# Interface edits in an antibody Fv designed against an Emticicia response regulator

The target is a LytR/AlgR family response regulator transcription factor from Emticicia, possibly a single domain of the full protein. The site spans helices, strands and loops rich in lysine and arginine, along with a stretch near the C-terminus.

Target sequence: MTQINLNFKTSILPNEMMYFVAGINYTIIYYKNRTEIICVPLKKIEEKLQSYPFCRIHKSYLVNVNYMSDRKTRYLIEMTDNSILTISRRKTSAFKKFLKKNASVKALTKKRVINADYPAPESK

Starting Fv: VH: EVKLEESGGGLVQPGGSMKLSCAASGFTPGDVFMDWVRQSPEKGLEWVAEIGDDVSDGAIHYAESVKGRFTVSRDDSKSSVYLQMNSLRAEDTGIYYCSGDDFDYWGQGTLVTVSA VL: QVVLTQSPGIMSASPGEKVTITCSASSSVLEMYWFQQKPGTSPKLWIYSTSDLESGVPARFRGSGSGTSYSLTISRMEAEDAATYYCQQPLYYPVTFGGGTKLEIK

This is the structural model for those sequences.
């Protein structure tokens, strides 16, 4: 596995990365067992990971599709750490095309048959 | 040009059955999420059912009020989505819309009247 | 399920007036969608993902909100804006709509 340099201090192995979350001037890296904050725009990270199975599902989310565990609704996915992320409407077509090209993710959609309903979180 | 056209509505007695069809042109139904939505003066807009795209393996979800009575299906070779409605009740009366591509496209609707 | 309550149920506005329609959710949602419907026609997606205007929607429309409180605003009412507006949350099952706000021109 090739390390990818994100900046002077941070290098990653793509297979250890679950997803990235953009803030205003930073990006949060979600590893399998820890998180890290870096001052690198999500767009630049996306460019460096073009050849890996990362999909931009939202202006704020870049996800490794190998760590997606479930599709809860047309707009909601669950990651293997039980995080719920939103697929933006503008990204749904690109997300579908990405999944069709990545045959390993097709088993994820079959898992959805068992989880037919996903209710909203209850209010306090 | 994307078009959706519902058909199959009409008058039916309570307890009866009816099958609605939605003919799609300009796209294949399996490429997008498709929904049935109904409208009545008493309830307004009410989501009825969803059938997912091919990536979602056509996963199906129903409103609680229609579970066990309605069945949604898709036939991509006919570019059509169907809603089989059984054990119909007066509260099922309304205009039934077929909607596609995450509610981006809507047909004209077909009227279903459930009355003794 | 998420119950969406729109306010007001009916309102009138003169041309050029600012109009605000609200949608309150019974539990936190991530995004709100808005539909416009004129008599005898199907609903049209108008605003998606809370604040994004669908293609062809005039720039005088704005969507905003978060959590349980969302709104649709028209900066300057025009006669063609008279319609019924529905909010919708499509993110959680069951997909739900608000009861609608009928907007009339004075």
């Amino acid at each position: 596995m090739t390390q990818i340099n994100l900046n002077f201090k941070t290098s990653i192995l793509p297979n250890e990365m679950m997803y990235f979350v953009a803030g205003i001037n930073y990006t949060i890296i979600y590893y399998k067992n820890r998180t890290e904050i870096i001052c690198v725009p999500l767009k630049k990270i996306e460019e460096k990971l073009q050849s890996y199975p990362f999909c931009r599902i939202h202006k704020s989310y870049l996800v490794n599709v190998n760590y997606m565990s479930d599709r809860k609704t047309r707009y909601l996915i669950e990651m293997t750490d039980n995080s719920i992320l939103t697929i933006s409407r503008r990204k749904t077509s690109a997300f579908k095309k990405f999944l069709k090209k990545n045959a390993s993710v097709k088993a994820l959609t079959k898992k959805r048959v068992i989880n037919a309903d996903y209710p909203a979180p209850e209010s306090k | 040009e994307v078009k959706l056209e519902e058909s199959g509505g009409g008058l039916v007695q309570p307890g009866g059955s009816m099958k609605l069809s939605c003919a799609a042109s300009g796209f294949t139904p399996g490429d997008v999420f498709m929904d049935w939505v109904r409208q009545s003066p008493e309830k307004g807009l009410e989501w009825v059912a969803e059938i997912g795209d091919d990536v979602s393996d056509g996963a199906i979800h129903y409103a609680e009020s229609v579970k066990g009575r309605f069945t949604v299906s898709r036939d991509d070779s006919k570019s059509s989505v169907y809603l089989q409605m059984n054990s119909l009740r007066a509260e099922d009366t309304g205009i039934y819309y077929c909607s596609g591509d995450d509610f981006d496209y809507w047909g004209q609707g077909t009227l279903v009247t459930v009355s003794a | 399920q998420v119950v969406l309550t729109q306010s007001p149920g009916i309102m009138s506005a003169s041309p050029g007036e600012k109009v605000t329609i609200t949608c309150s959710a019974s539990s936190s949602v991530l995004e709100m969608y808005w539909f416009q419907q004129k008599p005898g026609t199907s609903p049209k997606l108008w605003i998606y993902s809370t604040s994004d205007l669908e293609s062809g929607v005039p720039a005088r429309f704005r969507g905003s909100g978060s959590g349980t409180s969302y709104s649709l605003t028209i900066s300057r009412m025009e006669a063609e804006d008279a319609a019924t507006y529905y909010c919708q949350q499509p993110l959680y099952y069951p997909v739900t709509f608000g009861g609608g706000t009928k907007l009339e021109i004075k």

Structures and effects on binding are all computed predictions, and none has been measured. Numbering runs sequentially along each chain shown. Binder residues carry the prefix VH or VL, and unprefixed residues belong to the target.

In the starting model, acidic and aromatic VH side chains surround Arg74, while both chains meet Arg89. CDR-L3 lies against Thr73, Tyr75, Leu76 and the loop from Tyr118 to Pro121. Each candidate is built from and compared with the current lead, initially the starting Fv.

## CDR-H3 and the VL framework

VH D102N, in CDR-H3, gives a predicted gain and becomes the current lead. The aspartate forms a salt bridge with Arg74, whereas the similarly sized asparagine hydrogen-bonds to it, still resting against Arg74 and Tyr75. Since VH Asp35 and VH Glu50 already pair with this arginine, a third negative charge may be surplus. Elsewhere, VH Asp31 switches its salt bridge from Lys100 to Lys96, and packing lapses between VH Val55 and Leu99 and between VH Asp104 and Arg89.

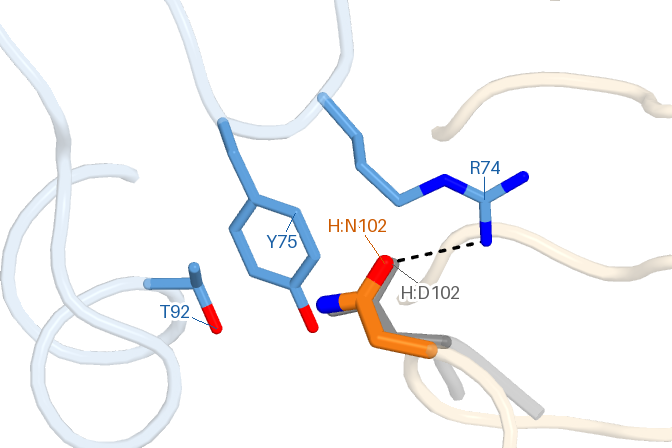
VH D102N beside Arg74, Tyr75 and Thr92, with the old side chain in gray, the new one in orange and target residues in blue. Here and below, any dashes link polar atoms that lie close in one sampled model; a bond that most other predictions lack is treated as absent in the text.

With the framework edit VL Y48R, the Fv is expected to be a far weaker binder. The tyrosine lies against Arg89 and Arg90 and hydrogen-bonds to the latter. The candidate cannot be placed reliably on the target, so its contacts are unknown, but repulsion between the new arginine and these two is a plausible cause. The edit is dropped.

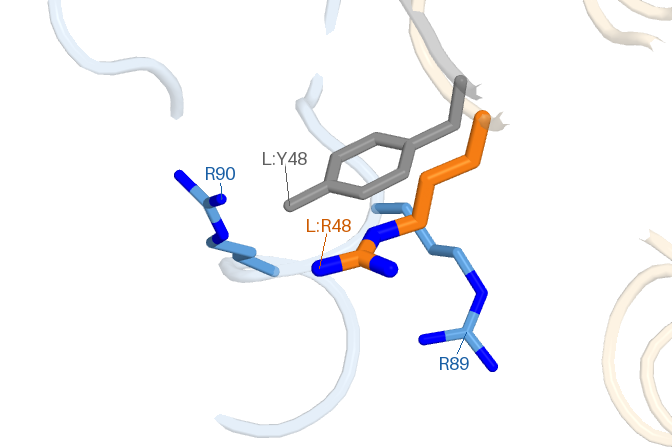
VL Y48R with target Arg89 and Arg90.

## CDR-H2 and CDR-L3

VH S56D, in CDR-H2, leaves predicted binding about the same and is not kept. The serine only grazes Arg71, while the aspartate meets Arg112 and forms a salt bridge with it. VH Val55 also regains contact with Leu99. The added contacts bring no evident benefit, perhaps because the ion pair does little more than replace interactions with water.

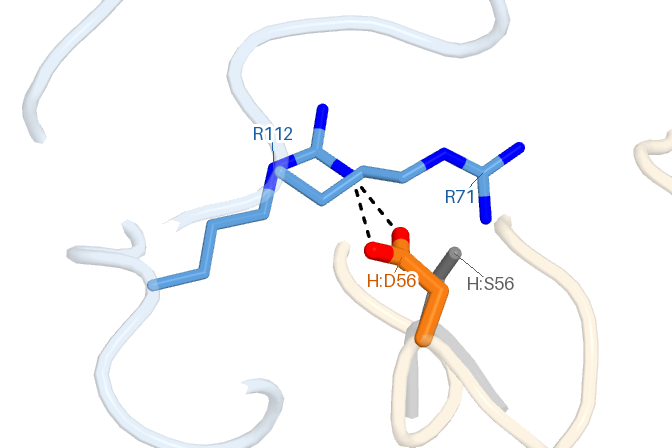
VH S56D with target Arg71 and Arg112.

The CDR-L3 pair VL L91G/Y93F produces a predicted loss, and the current lead stands. VL Gly91 keeps the backbone hydrogen bond to Thr73 but has no side chain to cover Tyr75 and Leu76 as the leucine does. VL Phe93 touches Ala116, giving up the tyrosine's contacts with Thr73, Asp117 and Tyr118, including a backbone hydrogen bond to Tyr118. VL Tyr33 also leaves Tyr75. New contacts with Ile114, Ala116 and Lys59 apparently fail to compensate, and this candidate alone cannot show which edit is responsible.

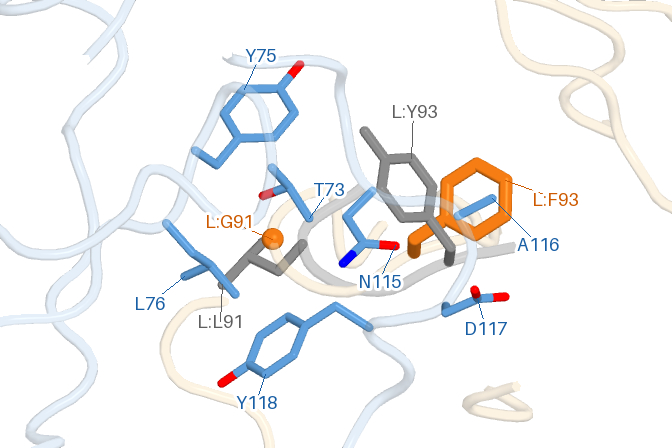
VL L91G/Y93F with target Thr73, Tyr75, Leu76 and Asn115 through Tyr118.

## CDR-H3 and CDR-L2

Lengthening the CDR-H3 amide through VH N102Q is expected to make a weaker binder, so asparagine stays. Glutamine still lies against Arg74 and Tyr75, but its hydrogen bond goes to Thr92 instead of Arg74, and VH Asp31 loses its salt bridge with Lys96. The extra methylene probably carries the amide past its more useful partner.

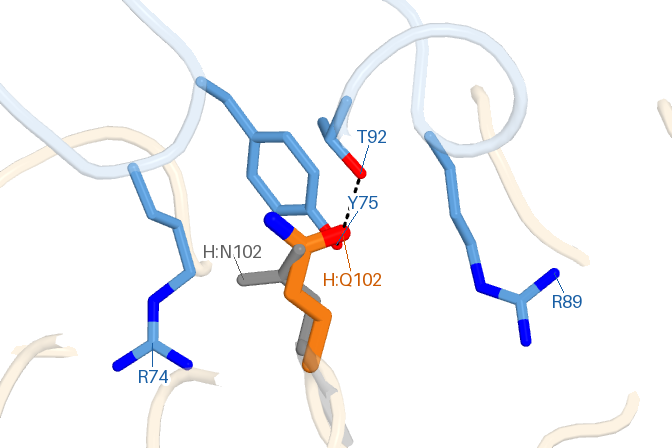
VH N102Q with target Arg74, Tyr75, Arg89 and Thr92.

VL L53K, in CDR-L2, makes no appreciable difference to predicted binding and is set aside. The leucine only brushes Arg90, and the lysine finds no consistent partner, although VH Val55 picks up Leu99. This side chain seems to lie far enough from the basic surface for a positive charge to be tolerated.

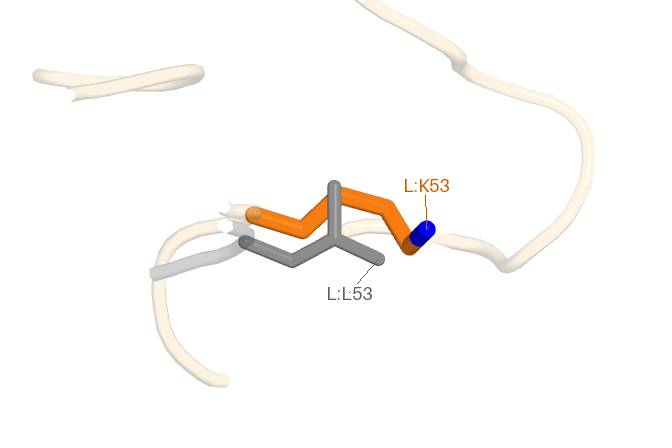
VL L53K, with no target residue near enough to be drawn.

## CDR-L3 and CDR-H1

On its own, VL Y93F is predicted to be neutral and is not carried forward. Without the hydroxyl, the ring loses Thr73 but stays against Asp117 and Tyr118, and the backbone hydrogen bond to Tyr118 survives. VH Glu50 ceases to pack against Arg74. The earlier loss with VL L91G/Y93F therefore probably stems from the glycine, alone or in combination with the phenylalanine.

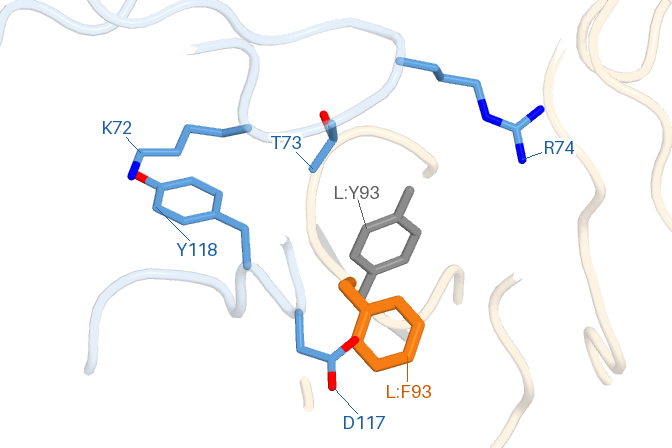
VL Y93F with target Lys72, Thr73, Arg74, Asp117 and Tyr118.

The candidate VH D31T/VL Y93H is expected to be a stronger binder, and both edits enter the current lead. In CDR-H1, threonine keeps the backbone hydrogen bond to Lys96 but forfeits the aspartate's salt bridge. In CDR-L3, histidine preserves the tyrosine's contacts and adds a hydrogen bond to the Tyr118 backbone, an interaction suited to its ring nitrogens. VH His61 gains a hydrogen bond to the Asn115 backbone, while VH Glu50 loses its packing against Arg74. The added bond to Tyr118 is an attractive explanation, but this comparison does not separate the edits.

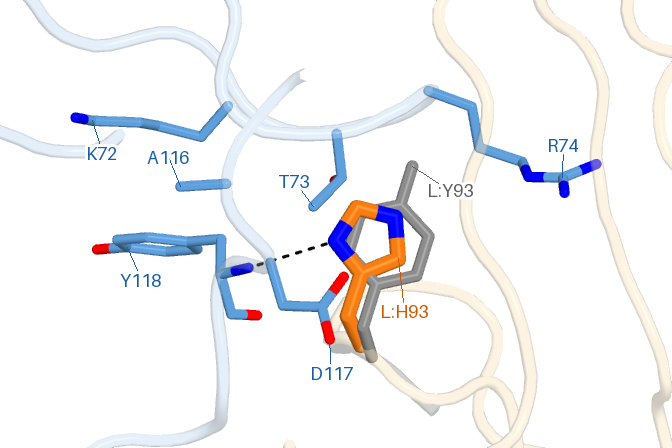
VL Y93H with target Lys72 through Arg74 and Ala116 through Tyr118.

Predicted binding holds steady with VL L91F, and the leucine is retained. Phenylalanine keeps the backbone hydrogen bond to Thr73, covers Tyr75 and Leu76, and also reaches Thr86. Taken with the glycine candidate, this suggests that the patch favors a sizeable hydrophobic side chain and that leucine is already large enough.

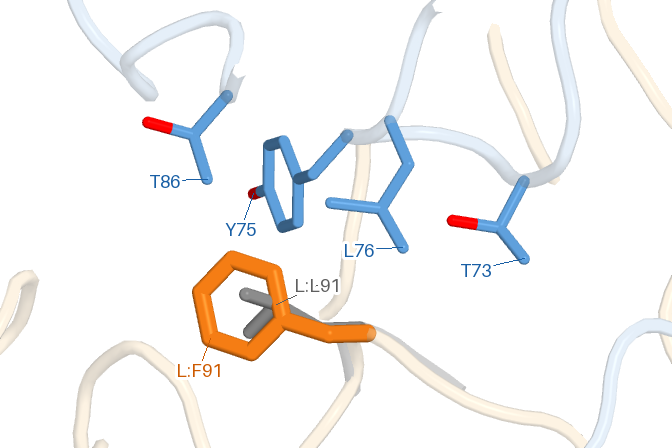
VL L91F with target Thr73, Tyr75, Leu76 and Thr86.

## CDR-H2, CDR-H1 and the edge of CDR-L3

Neither a gain nor a loss is predicted for VH D57N in CDR-H2, leaving the current lead in place. The aspartate rests against Lys110 without a salt bridge, and the asparagine shifts to Thr109. The negative charge appears dispensable here.

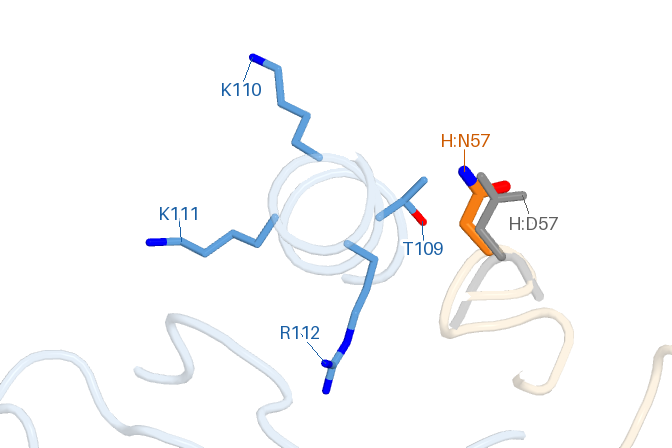
VH D57N with target Thr109, Lys110, Lys111 and Arg112.

VH T31D/VL V95I is expected to bind about as well as the current lead and is not adopted. Restoring the CDR-H1 aspartate recovers the salt bridge with Lys96, while VH His61 loses its bond to Asn115. In CDR-L3, isoleucine makes only glancing contact with Arg74, as valine does, so the added bulk seems to find little use.

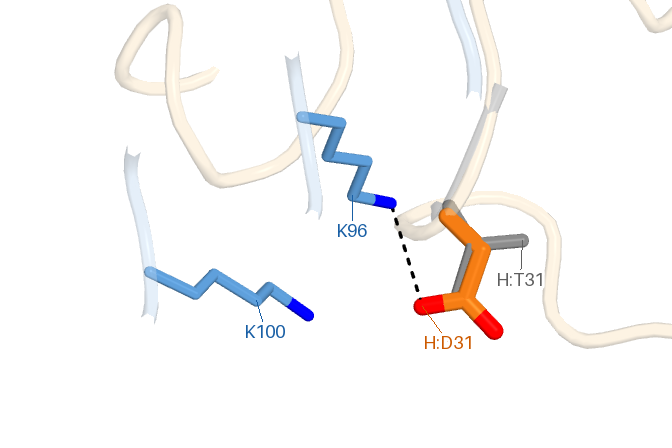
VH T31D, from the paired candidate, with target Lys96 and Lys100.

The reversion VH T31D alone also leaves predicted binding essentially unchanged, so threonine remains. Aspartate keeps the backbone bond to Lys96 and forms salt bridges with Lys96 and Lys100, but VH Asp54 loses its bridges to the same lysines, suggesting that one acid simply substitutes for the other. The bond from VH His61 to Asn115 disappears again. Because this candidate retains VL His93 and fares comparably, the histidine is the likely source of the earlier paired gain.

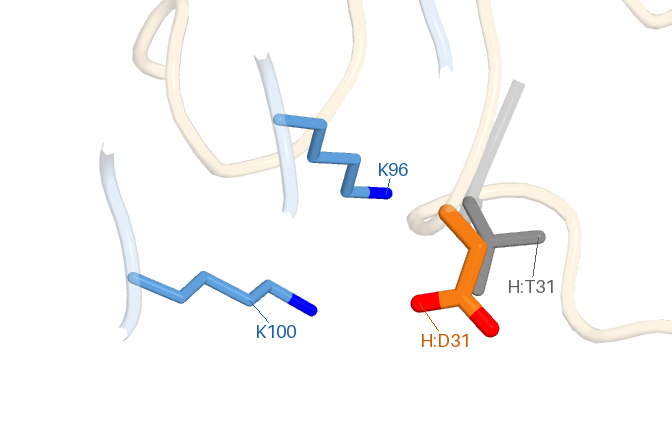
VH T31D alone, with target Lys96 and Lys100.

Tried on the current lead, VH S56D again has no clear predicted effect and is left out. Here the serine has no stable target contact, and the aspartate merely skims Arg71, with no bridge to Arg112. VH Phe33 gains contact with Arg71, and VH His61 loses its bond to Asn115. The shifting partners suggest that this CDR-H2 position is only loosely engaged.

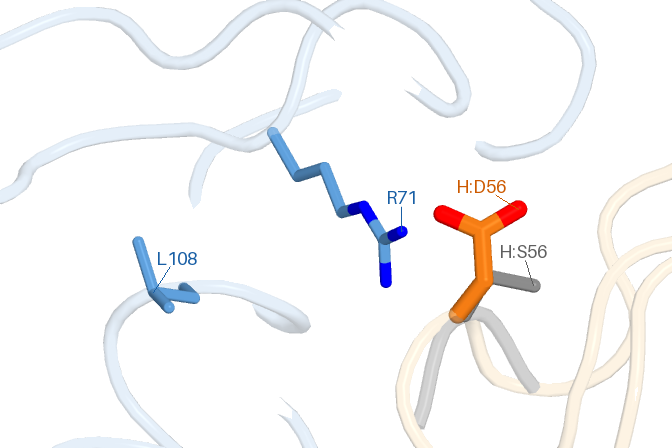
VH S56D with target Arg71 and Leu108.

## The VL framework opposite Arg89 and Arg90

VL Y48E yields a predicted gain and is carried forward. Glutamate lies against Arg89 and Arg90 as tyrosine does, but replaces the hydrogen bond to Arg90 with salt bridges to both. VH Asn102 now contacts Arg89 and the VL Leu53 backbone hydrogen-bonds to Arg90, while VH His61 loses its bond to Asn115. Alongside the large predicted loss with arginine, this points to charge complementarity as the main preference at this position.

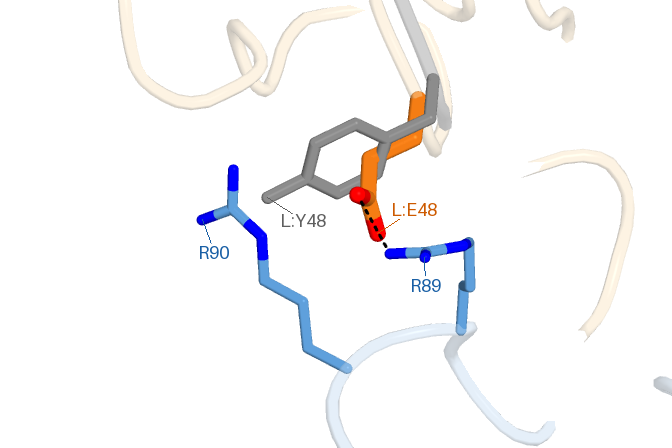
VL Y48E with target Arg89 and Arg90.

## The assembled interface

The best design overall combines VH D31T/D102N with VL Y48E/Y93H. It is expected to be a far stronger binder than the starting Fv, and its interface is modelled with confidence.

Final Fv: VH: EVKLEESGGGLVQPGGSMKLSCAASGFTPGTVFMDWVRQSPEKGLEWVAEIGDDVSDGAIHYAESVKGRFTVSRDDSKSSVYLQMNSLRAEDTGIYYCSGDNFDYWGQGTLVTVSA VL: QVVLTQSPGIMSASPGEKVTITCSASSSVLEMYWFQQKPGTSPKLWIESTSDLESGVPARFRGSGSGTSYSLTISRMEAEDAATYYCQQPLYHPVTFGGGTKLEIK

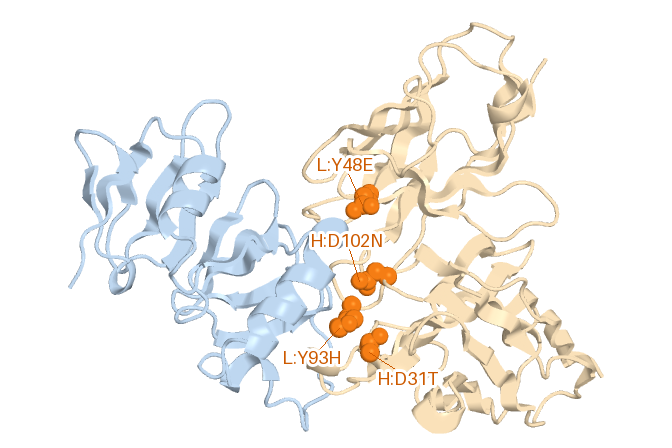
The whole final complex, with the target in pale blue, the binder in pale orange and side chains that differ from the start as orange spheres.

The predictions favor acids placed directly against the target's central arginines. VL Glu48 pairs with Arg89 and Arg90, supported at Arg89 by VL Glu54 and VH Asp104. Arg74, already held by VH Asp35 and VH Glu50 and flanked by VH Phe33 and VH Phe103, is best served by a short neutral amide at VH position 102. In CDR-L3, the models favor leucine or phenylalanine at VL position 91 over Tyr75 and Leu76, and a histidine at VL position 93 that can bond to the Tyr118 backbone.

The same predictions argue against a positive charge at VL position 48, a longer amide at VH position 102 and, probably, glycine at VL position 91. Changing the charge at VH positions 31, 56 and 57 or VL position 53 makes little predicted difference, so even on this basic surface an extra salt bridge need not improve a design.